# Nanobody substitutions against a bacterial nuclease domain protein

The target was a bacterial Phage-Barnase-EndoU-ColicinE5/D-RelE like nuclease 2 domain-containing protein.

Target sequence: MNDEPLIFIDHNGRKIRLTSERQNHILEHPEMLEQLNKIRETISSPEIVIATDADKTVHVYHRYYNTTPVTSKFLLVVVKMLDDDAFILTAFFSNRSKKGSILWQA

Starting nanobody, numbered sequentially rather than by an antibody scheme: EVQLVESGGGLVQPGRSLTLSCAASGFIFDFAVMGWYRQAPGKQRELVAAITSRRTAYADSVKGRFTISRDNAKNSIYLQMNSLRPEDTALYYCAAQRRNSFYVYWGQGTQVTVSS

Modelled complex:
């Protein structure tokens, strides 16, 4: 049983954690079954990272996938960035990027 | 400890129906995300349908033809497969992801073959 937070390293070497509570939140979307491994890939190798207009401390990592369980082709991983902490709020598939400032682009 | 046992596969003609069952044990079933996957020879495994306590999701290729359901009293999920096509031929797997776990458990699979 894996109750501890998982640690992901993003494209810039920053540690981002995923708690069990946030895993459960993500899995309320049944199409995320077996897709949690894509979260690691999207954090480590995003195509675009955007700081949202509504909250500049919220960064959205985007990665394209040719094959997903749904019609939508991008995985969006929503991360809260604090001075000494970063953690995943949620993740979901979408065909639209978040609006905001581009922080990084592959 | 965790066991997922699929049944109900077989050889059927195109246009016919088939129901798959998956009986689960070894975890708290009510909180798990459950699903059906399939894999045809030489192809990647793909999600067919998934179900939580409140929501379902389907692959586009099966929407309107397949229905996933859940019976918490029997610790089971089902896949009703209508209007079967040769392209539905695959080994069908039951999958489960428990609450607070990154790990996905898999059954051994049940073969569905759609052929005239």
């Amino acid at each position: 049983m894996n109750d501890e937070p998982l640690i992901f390293i993003d494209h810039n070497g920053r540690k981002i954690r995923l708690t069990s509570e946030r895993q459960n939140h993500i899995l309320e979307h049944p199409e995320m079954l077996e897709q949690l491994n894509k979260i690691r890939e999207t954090i480590s190798s995003p195509e675009i990272v955007i700081a949202t207009d509504a909250d500049k401390t919220v960064h959205v990592y985007h990665r394209y996938y040719n094959t997903t369980p749904v019609t939508s082709k991008f995985l969006l991983v929503v991360v809260k960035m604090l001075d000494d902490d970063a953690f995943i709020l949620t993740a979901f598939f979408s065909n639209r990027s978040k609006k905001g400032s581009i922080l990084w682009q592959a | 400890e965790v066991q997922l046992v699929e049944s109900g596969g077989g050889l059927v003609q195109p246009g016919r129906s088939l129901t798959l069952s998956c009986a689960a044990s070894g975890f708290i079933f009510d909180f798990a995300v459950m699903g059906w996957y399939r894999q045809a020879p030489g192809k990647q495994r793909e999600l067919v349908a998934a179900i939580t306590s409140r929501r379902t999701a389907y692959a586009d290729s099966v929407k309107g033809r397949f229905t996933i359901s859940r019976d918490n009293a029997k610790n089971s999920i089902y896949l009703q497969m209508n209007s079967l096509r040769p392209e539905d031929t695959a080994l069908y797997y039951c999958a489960a992801q428990r609450r607070n776990s990154f790990y996905v458990y898999w059954g051994q699979g049940t073969q569905v073959t759609v052929s005239s």

Every structure and binding outcome described here was computed, and none was measured.

## Thr52Lys, Ala57Leu, Gln97Leu and Ser101Gln

Combining Thr52Lys and Ala57Leu in CDR2 with Gln97Leu and Ser101Gln in CDR3 was disfavored by the calculation. The substitutions added a positive charge and two hydrophobic side chains. Neither this variant nor its parent, the starting design, could be placed reliably on the target, so no contact explained the difference.

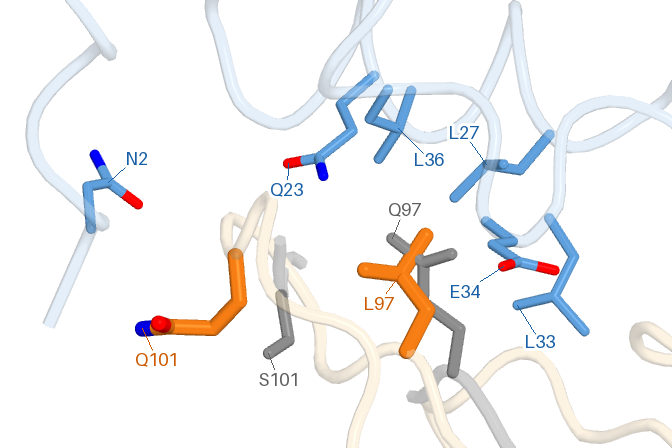
Gln97Leu and Ser101Gln near target Gln23, Leu27 and Leu33, with old side chains gray, new ones orange and target residues blue. In every panel, a dashed line is a polar contact in that particular model; the text counts only contacts that most of the models share.

## Ala50Trp, Thr56Glu, Gln97Arg and Phe102Thr

With Ala50Trp and Thr56Glu in CDR2 and Gln97Arg and Phe102Thr in CDR3, the variant came out behind the parent in the prediction. CDR2 gained an aromatic side chain, CDR3 lost one, and each acquired a charge, but the binding mode remained uncertain.

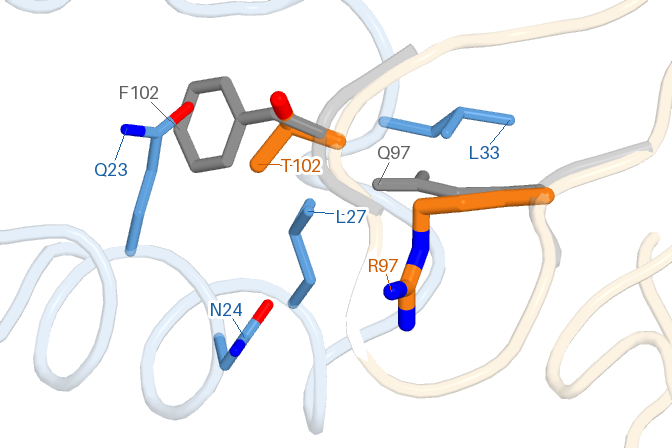
Phe102Thr and Gln97Arg near target Gln23, Asn24 and Leu27, with the parent superimposed on the variant's pose.

## Thr56Phe and Asn100His

Thr56Phe in CDR2 and Asn100His in CDR3 were together predicted to be damaging. Replacing two small polar side chains with rings produced no dependable complex from which to infer a cause.

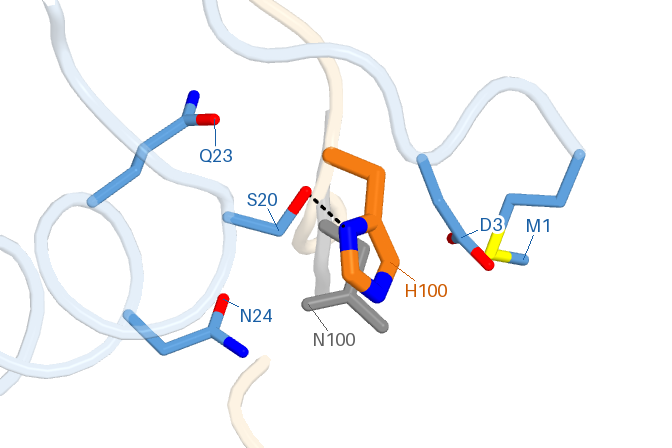
Asn100His beside target Asp3, Ser20, Gln23 and Asn24.

## Gly35Leu, Ile51Gln, Arg55Ile and Gln97Glu

Gly35Leu in CDR1, Ile51Gln and Arg55Ile in CDR2, and Gln97Glu in CDR3 were disfavored as a set. They made the loops more negative and put a side chain where glycine had none, while the modelled orientation stayed unresolved.

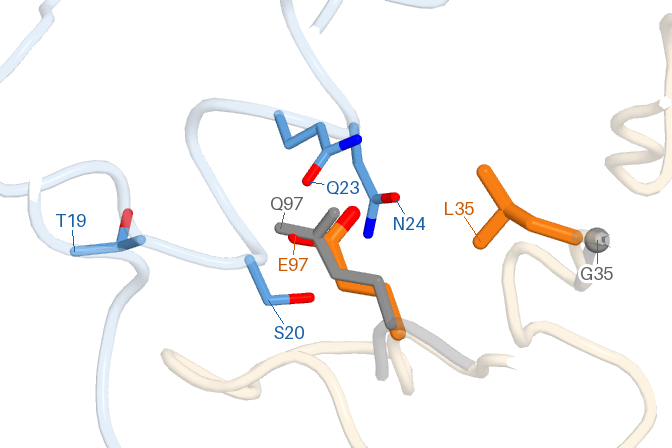
Gln97Glu and Gly35Leu near target Ser20, Gln23 and Asn24, with the parent overlaid on the variant's pose.

## Met34Ile and Gly35Tyr

The CDR1 pair Met34Ile and Gly35Tyr came out behind in the prediction, leaving the starting design as the parent. Added branching and bulk may have crowded the base of the loop, but there were no trustworthy contacts to support that inference.

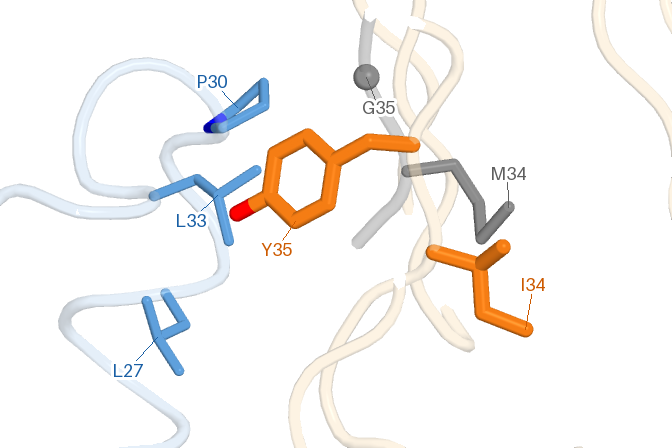
Gly35Tyr and Met34Ile with target Leu27, Pro30 and Leu33.

## Ile28Asp and Phe102Val

Ile28Asp in CDR1 with Phe102Val in CDR3 was predicted to be advantageous, and this variant became the parent. The nanobody now had a credible placement, with its Val102 against target Leu6 and Leu36, a natural hydrophobic pairing. Binder Asp28 made no consistent target contact, although exchanging a greasy side chain for an acid could have influenced CDR1 indirectly. Neither substitution could be credited alone.

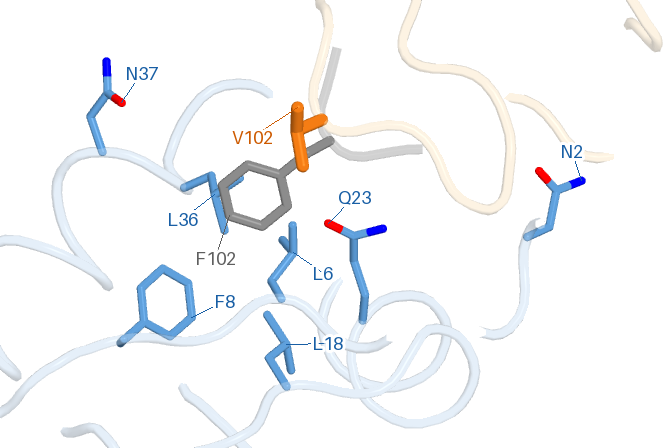
Phe102Val among target Leu6, Leu18, Gln23 and Leu36.

## Val33Tyr, Ala50Tyr, Thr52Glu and Ala57Lys

After Val33Tyr in CDR1 and Ala50Tyr, Thr52Glu and Ala57Lys in CDR2, the modelled interface deteriorated sharply. All four parent residues had rested on target Pro30. Binder Val33 also met target Leu27 and Leu33, while Thr52 met target Glu28 and Ala57 met target Glu31. The variant had no reliable placement. Two tyrosines probably overfilled the space around the proline, and the new glutamate may have repelled target Glu28.

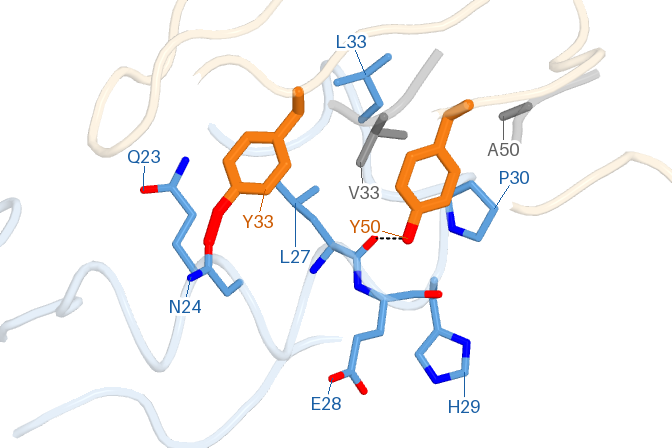
Val33Tyr and Ala50Tyr near target Leu27, Glu28, Pro30 and Leu33.

## Ala50Phe, Ala95Tyr, Gln97Thr and Arg99Gln

Ala50Phe in CDR2, joined by Ala95Tyr, Gln97Thr and Arg99Gln in CDR3, was strongly disfavored by the calculation. The parent's Gln97 had lain against target Leu27 and Leu33 and hydrogen-bonded to the backbone of Glu34, a reach that threonine would probably lack. Binder Ala50 had contacted target Pro30, whereas Ala95 and Arg99 only grazed target Leu33 and Asn24, respectively. The variant's binding mode was uncertain, perhaps also because rings did not fit where the alanines had sat.

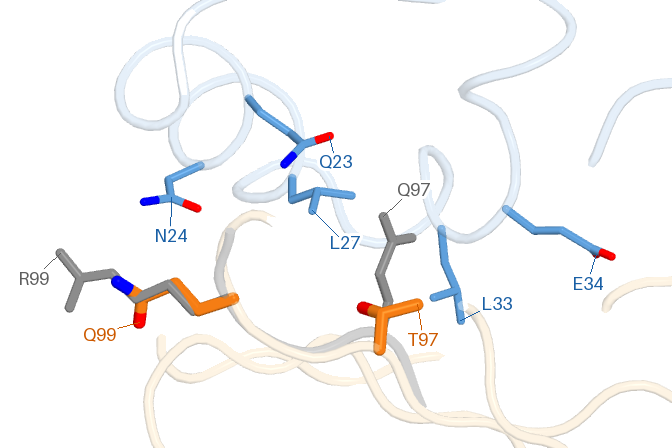
Gln97Thr and Arg99Gln near target Asn24, Leu27, Leu33 and Glu34, with the variant superimposed on the parent's pose.

## Asn100Val and Val104Ala

Two CDR3 substitutions, Asn100Val and Val104Ala, put the variant far behind in the prediction. Binder Asn100 had touched target Ser20 and hydrogen-bonded to target Asn24, while Val104 leaned on target Glu34. No dependable complex remained. Valine cannot supply an amide's hydrogen bond and alanine offers less packing surface, so either change could have contributed.

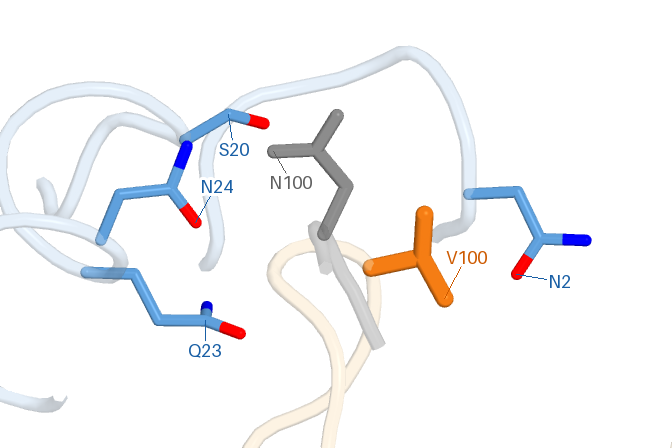
Asn100Val beside target Asn2, Ser20, Gln23 and Asn24.

## Thr52Arg, Arg54Lys, Asn100Leu and Val102Asn

Thr52Arg and Arg54Lys in CDR2, with Asn100Leu and Val102Asn in CDR3, were predicted to be damaging. The parent's Thr52 had sat against target Glu28 and Pro30, and its Arg54 formed a salt bridge with that glutamate. The variant could not be positioned with confidence. Plausibly, binder Arg52 was too large, Leu100 could not replace the hydrogen bond to target Asn24, or polar Asn102 suited target Leu6 and Leu36 poorly.

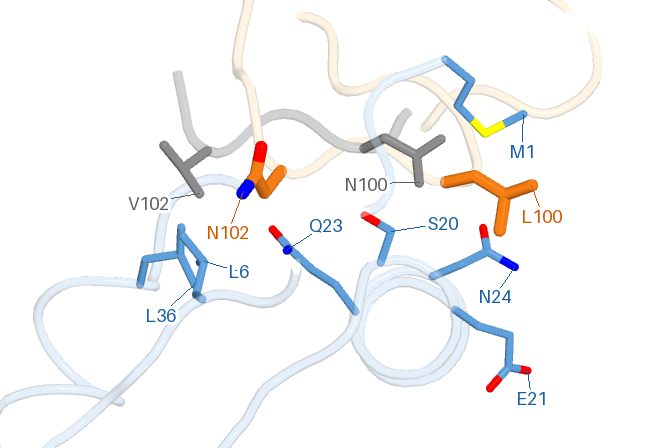
Asn100Leu and Val102Asn with target Leu6, Ser20, Asn24 and Leu36.

## Asn100Tyr and Tyr103Arg

With Asn100Tyr and Tyr103Arg in CDR3, the modelled interface deteriorated, and the placement became doubtful. Binder Tyr103 had made no persistent target contact, so removing the amide that bonded to target Asn24 was the more direct explanation. An effect of the new arginine on loop shape remained possible.

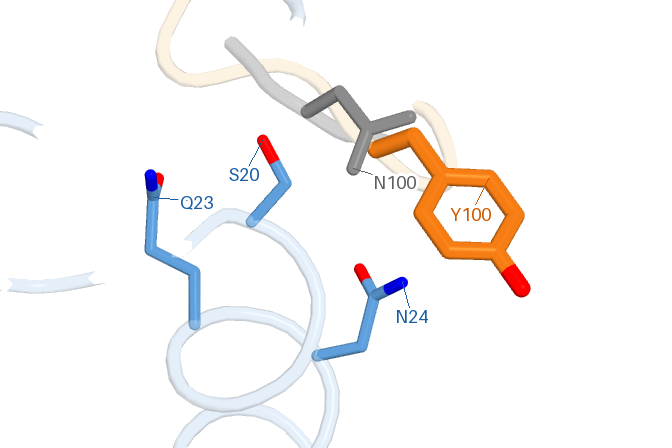
Asn100Tyr near target Ser20, Gln23 and Asn24.

## Phe29Ser, Asp30Asn, Val102Phe and Val104Thr

Phe29Ser and Asp30Asn in CDR1, with Val102Phe and Val104Thr in CDR3, were strongly favored by the calculation and were carried forward. The restored Phe102 kept valine's contacts with target Leu6 and Leu36, extended across Asp3, Leu18, Thr19, Ser20 and Gln23, and used its backbone to hydrogen-bond to Asp3. The ring appeared to fill a patch that valine had only partly covered. Binder Thr104, shaped like valine but bearing a hydroxyl, kept the packing against target Glu34 and added a hydrogen bond.

Binder positions 29 and 30 had no stable target contact before or after. Elsewhere, binder Ala32 gained contact with target Leu27, Tyr37 with target Glu34, and Asp60 hydrogen-bonded to target Thr71. Binder Arg45 lost its salt bridge to target Glu34, and Asn100 its packing against target Ser20. The CDR3 changes offered the clearest explanation, but the starting design also had Phe102, so the ring alone was evidently insufficient.

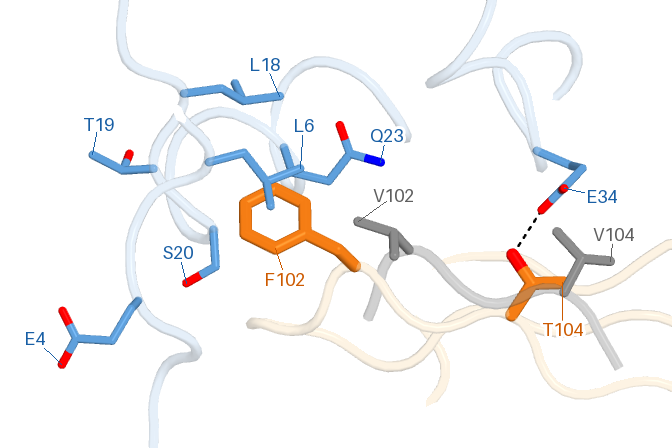
Val102Phe and Val104Thr with target Leu6, Leu18, Gln23 and Glu34.

## Ala59Met and Thr104Asn

Pairing Ala59Met in CDR2 with Thr104Asn in CDR3 was predicted to be damaging relative to the new parent. Binder Asn104 still hydrogen-bonded to target Glu34 but no longer packed against it, and Gln97 lost its contacts with target Leu33 and the Glu34 backbone. Binder residue 59 only brushed target Pro69 in either form. This suggested that threonine's branched shape mattered alongside its polarity.

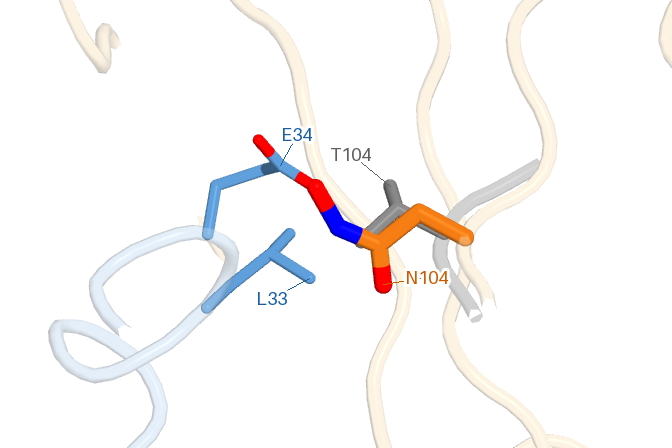
Thr104Asn beside target Leu33 and Glu34.

## Ala32Arg and Ile51Leu

With Ala32Arg in CDR1 and Ile51Leu in CDR2, the modelled interface improved, and the variant became the parent. Binder Ala32 had reached only target Leu27, whereas the long arginine also lay along target Gln23 and Asn24 and hydrogen-bonded to the latter. Binder residue 51 scarcely met target Pro30 before or after. Three packing contacts disappeared: binder Val33 with target Leu27, Tyr37 with target Glu34, and Ala57 with target Pro30. Arginine's wider coverage of the target helix was the likelier benefit, though it was not tested alone.

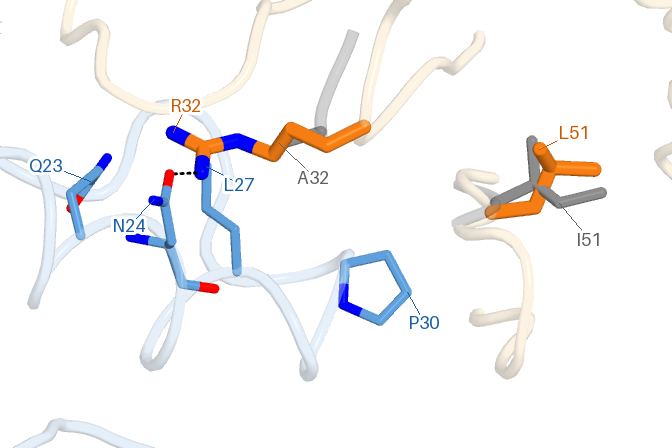
Ala32Arg and Ile51Leu with target Gln23, Asn24, Leu27 and Pro30.

## Arg32Lys, Leu51Ile, Ala57Val and Arg99Ser

Spread over all three CDRs, Arg32Lys, Leu51Ile, Ala57Val and Arg99Ser came out far behind in the prediction. Binder Lys32 contacted target Asn24, Leu27 and Glu28 but lacked arginine's hydrogen bond. Binder Ser99 only skimmed target Gln23 and Asn24, whereas Arg99 had packed against Asn24, and binder Asn100 lost both its hydrogen bonds to that residue.

Binder Val57 added contact with target Pro30 and Val33 regained target Leu27, but Leu47 lost target Glu31, and Ile51 remained marginal. The weakened network around target Asn24 seemed the main cost, suggesting that positive charge at position 32 was not enough.

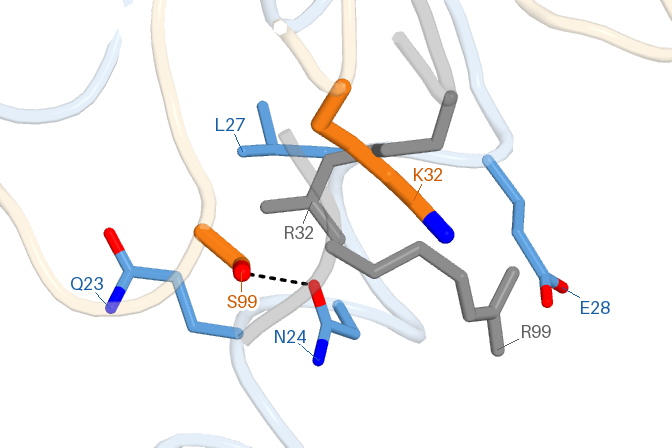
Arg32Lys and Arg99Ser near target Gln23, Asn24, Leu27 and Glu28.

## Ala59Met and Ser101Glu

Ala59Met in CDR2 with Ser101Glu in CDR3 was predicted to be severely damaging, and the parent was retained. Binder Ser101 had hydrogen-bonded to target Asp3, whereas Glu101 only grazed target Ser20 and Gln23. Neighboring Phe102 lost both its packing and its backbone hydrogen bond to target Asp3. Binder Met59 again hardly reached target Pro69, making repulsion between the two acids the likelier cause, although methionine was never shown to be harmless.

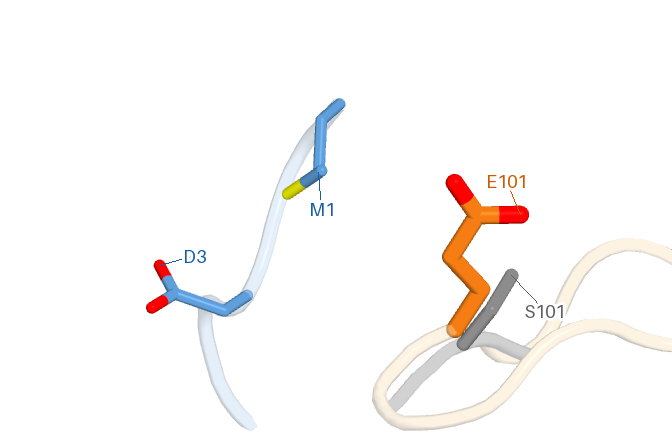
Ser101Glu beside target Met1 and Asp3.

## Ile28Asp, Phe29Ser, Asp30Asn, Ala32Arg, Ile51Leu and Val104Thr together

The best design carried these six substitutions, had a confidently modelled interface and came out far ahead of the start in the prediction.

Final sequence: EVQLVESGGGLVQPGRSLTLSCAASGFDSNFRVMGWYRQAPGKQRELVAALTSRRTAYADSVKGRFTISRDNAKNSIYLQMNSLRPEDTALYYCAAQRRNSFYTYWGQGTQVTVSS

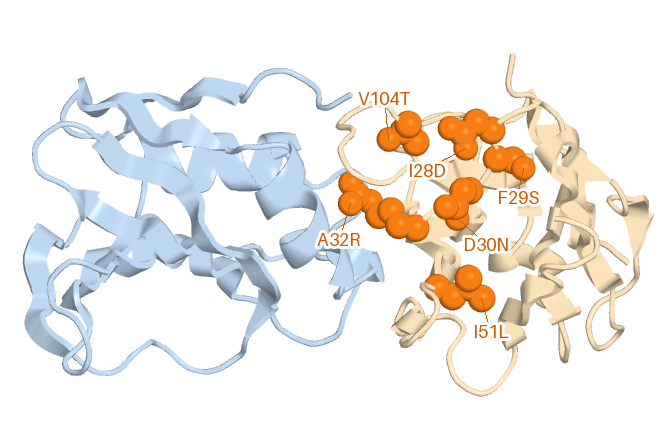
The whole final complex, with the target pale blue, the binder pale orange and side chains that differ from the start as orange spheres.

The predictions favored a CDR3 with one broad hydrophobic anchor among compact polar residues. Binder Phe102 covered the patch around target Leu6 and Leu18, while Asn100, Ser101 and Thr104 hydrogen-bonded to target Asn24, Asp3 and Glu34, respectively. Longer side chains suited binder Arg32 and Arg99, which converged on target Asn24, and Gln97, which reached target Leu33.

Around target Pro30, the calculation preferred the binder's small Val33, Ala50 and Thr52, with Arg55 hydrogen-bonding to target His29 and the Glu28 backbone. Framework Tyr37, Leu47 and Trp106 supplied further packing, and Asp60 bonded to target Thr71.

The disfavored variants included those with bulky rings at binder positions 33 or 50, an acid at 101, a polar side chain at 102, or any tested replacement of Gln97 or Asn100. Because substitutions always came in groups, these preferences remained inferences about predicted binding.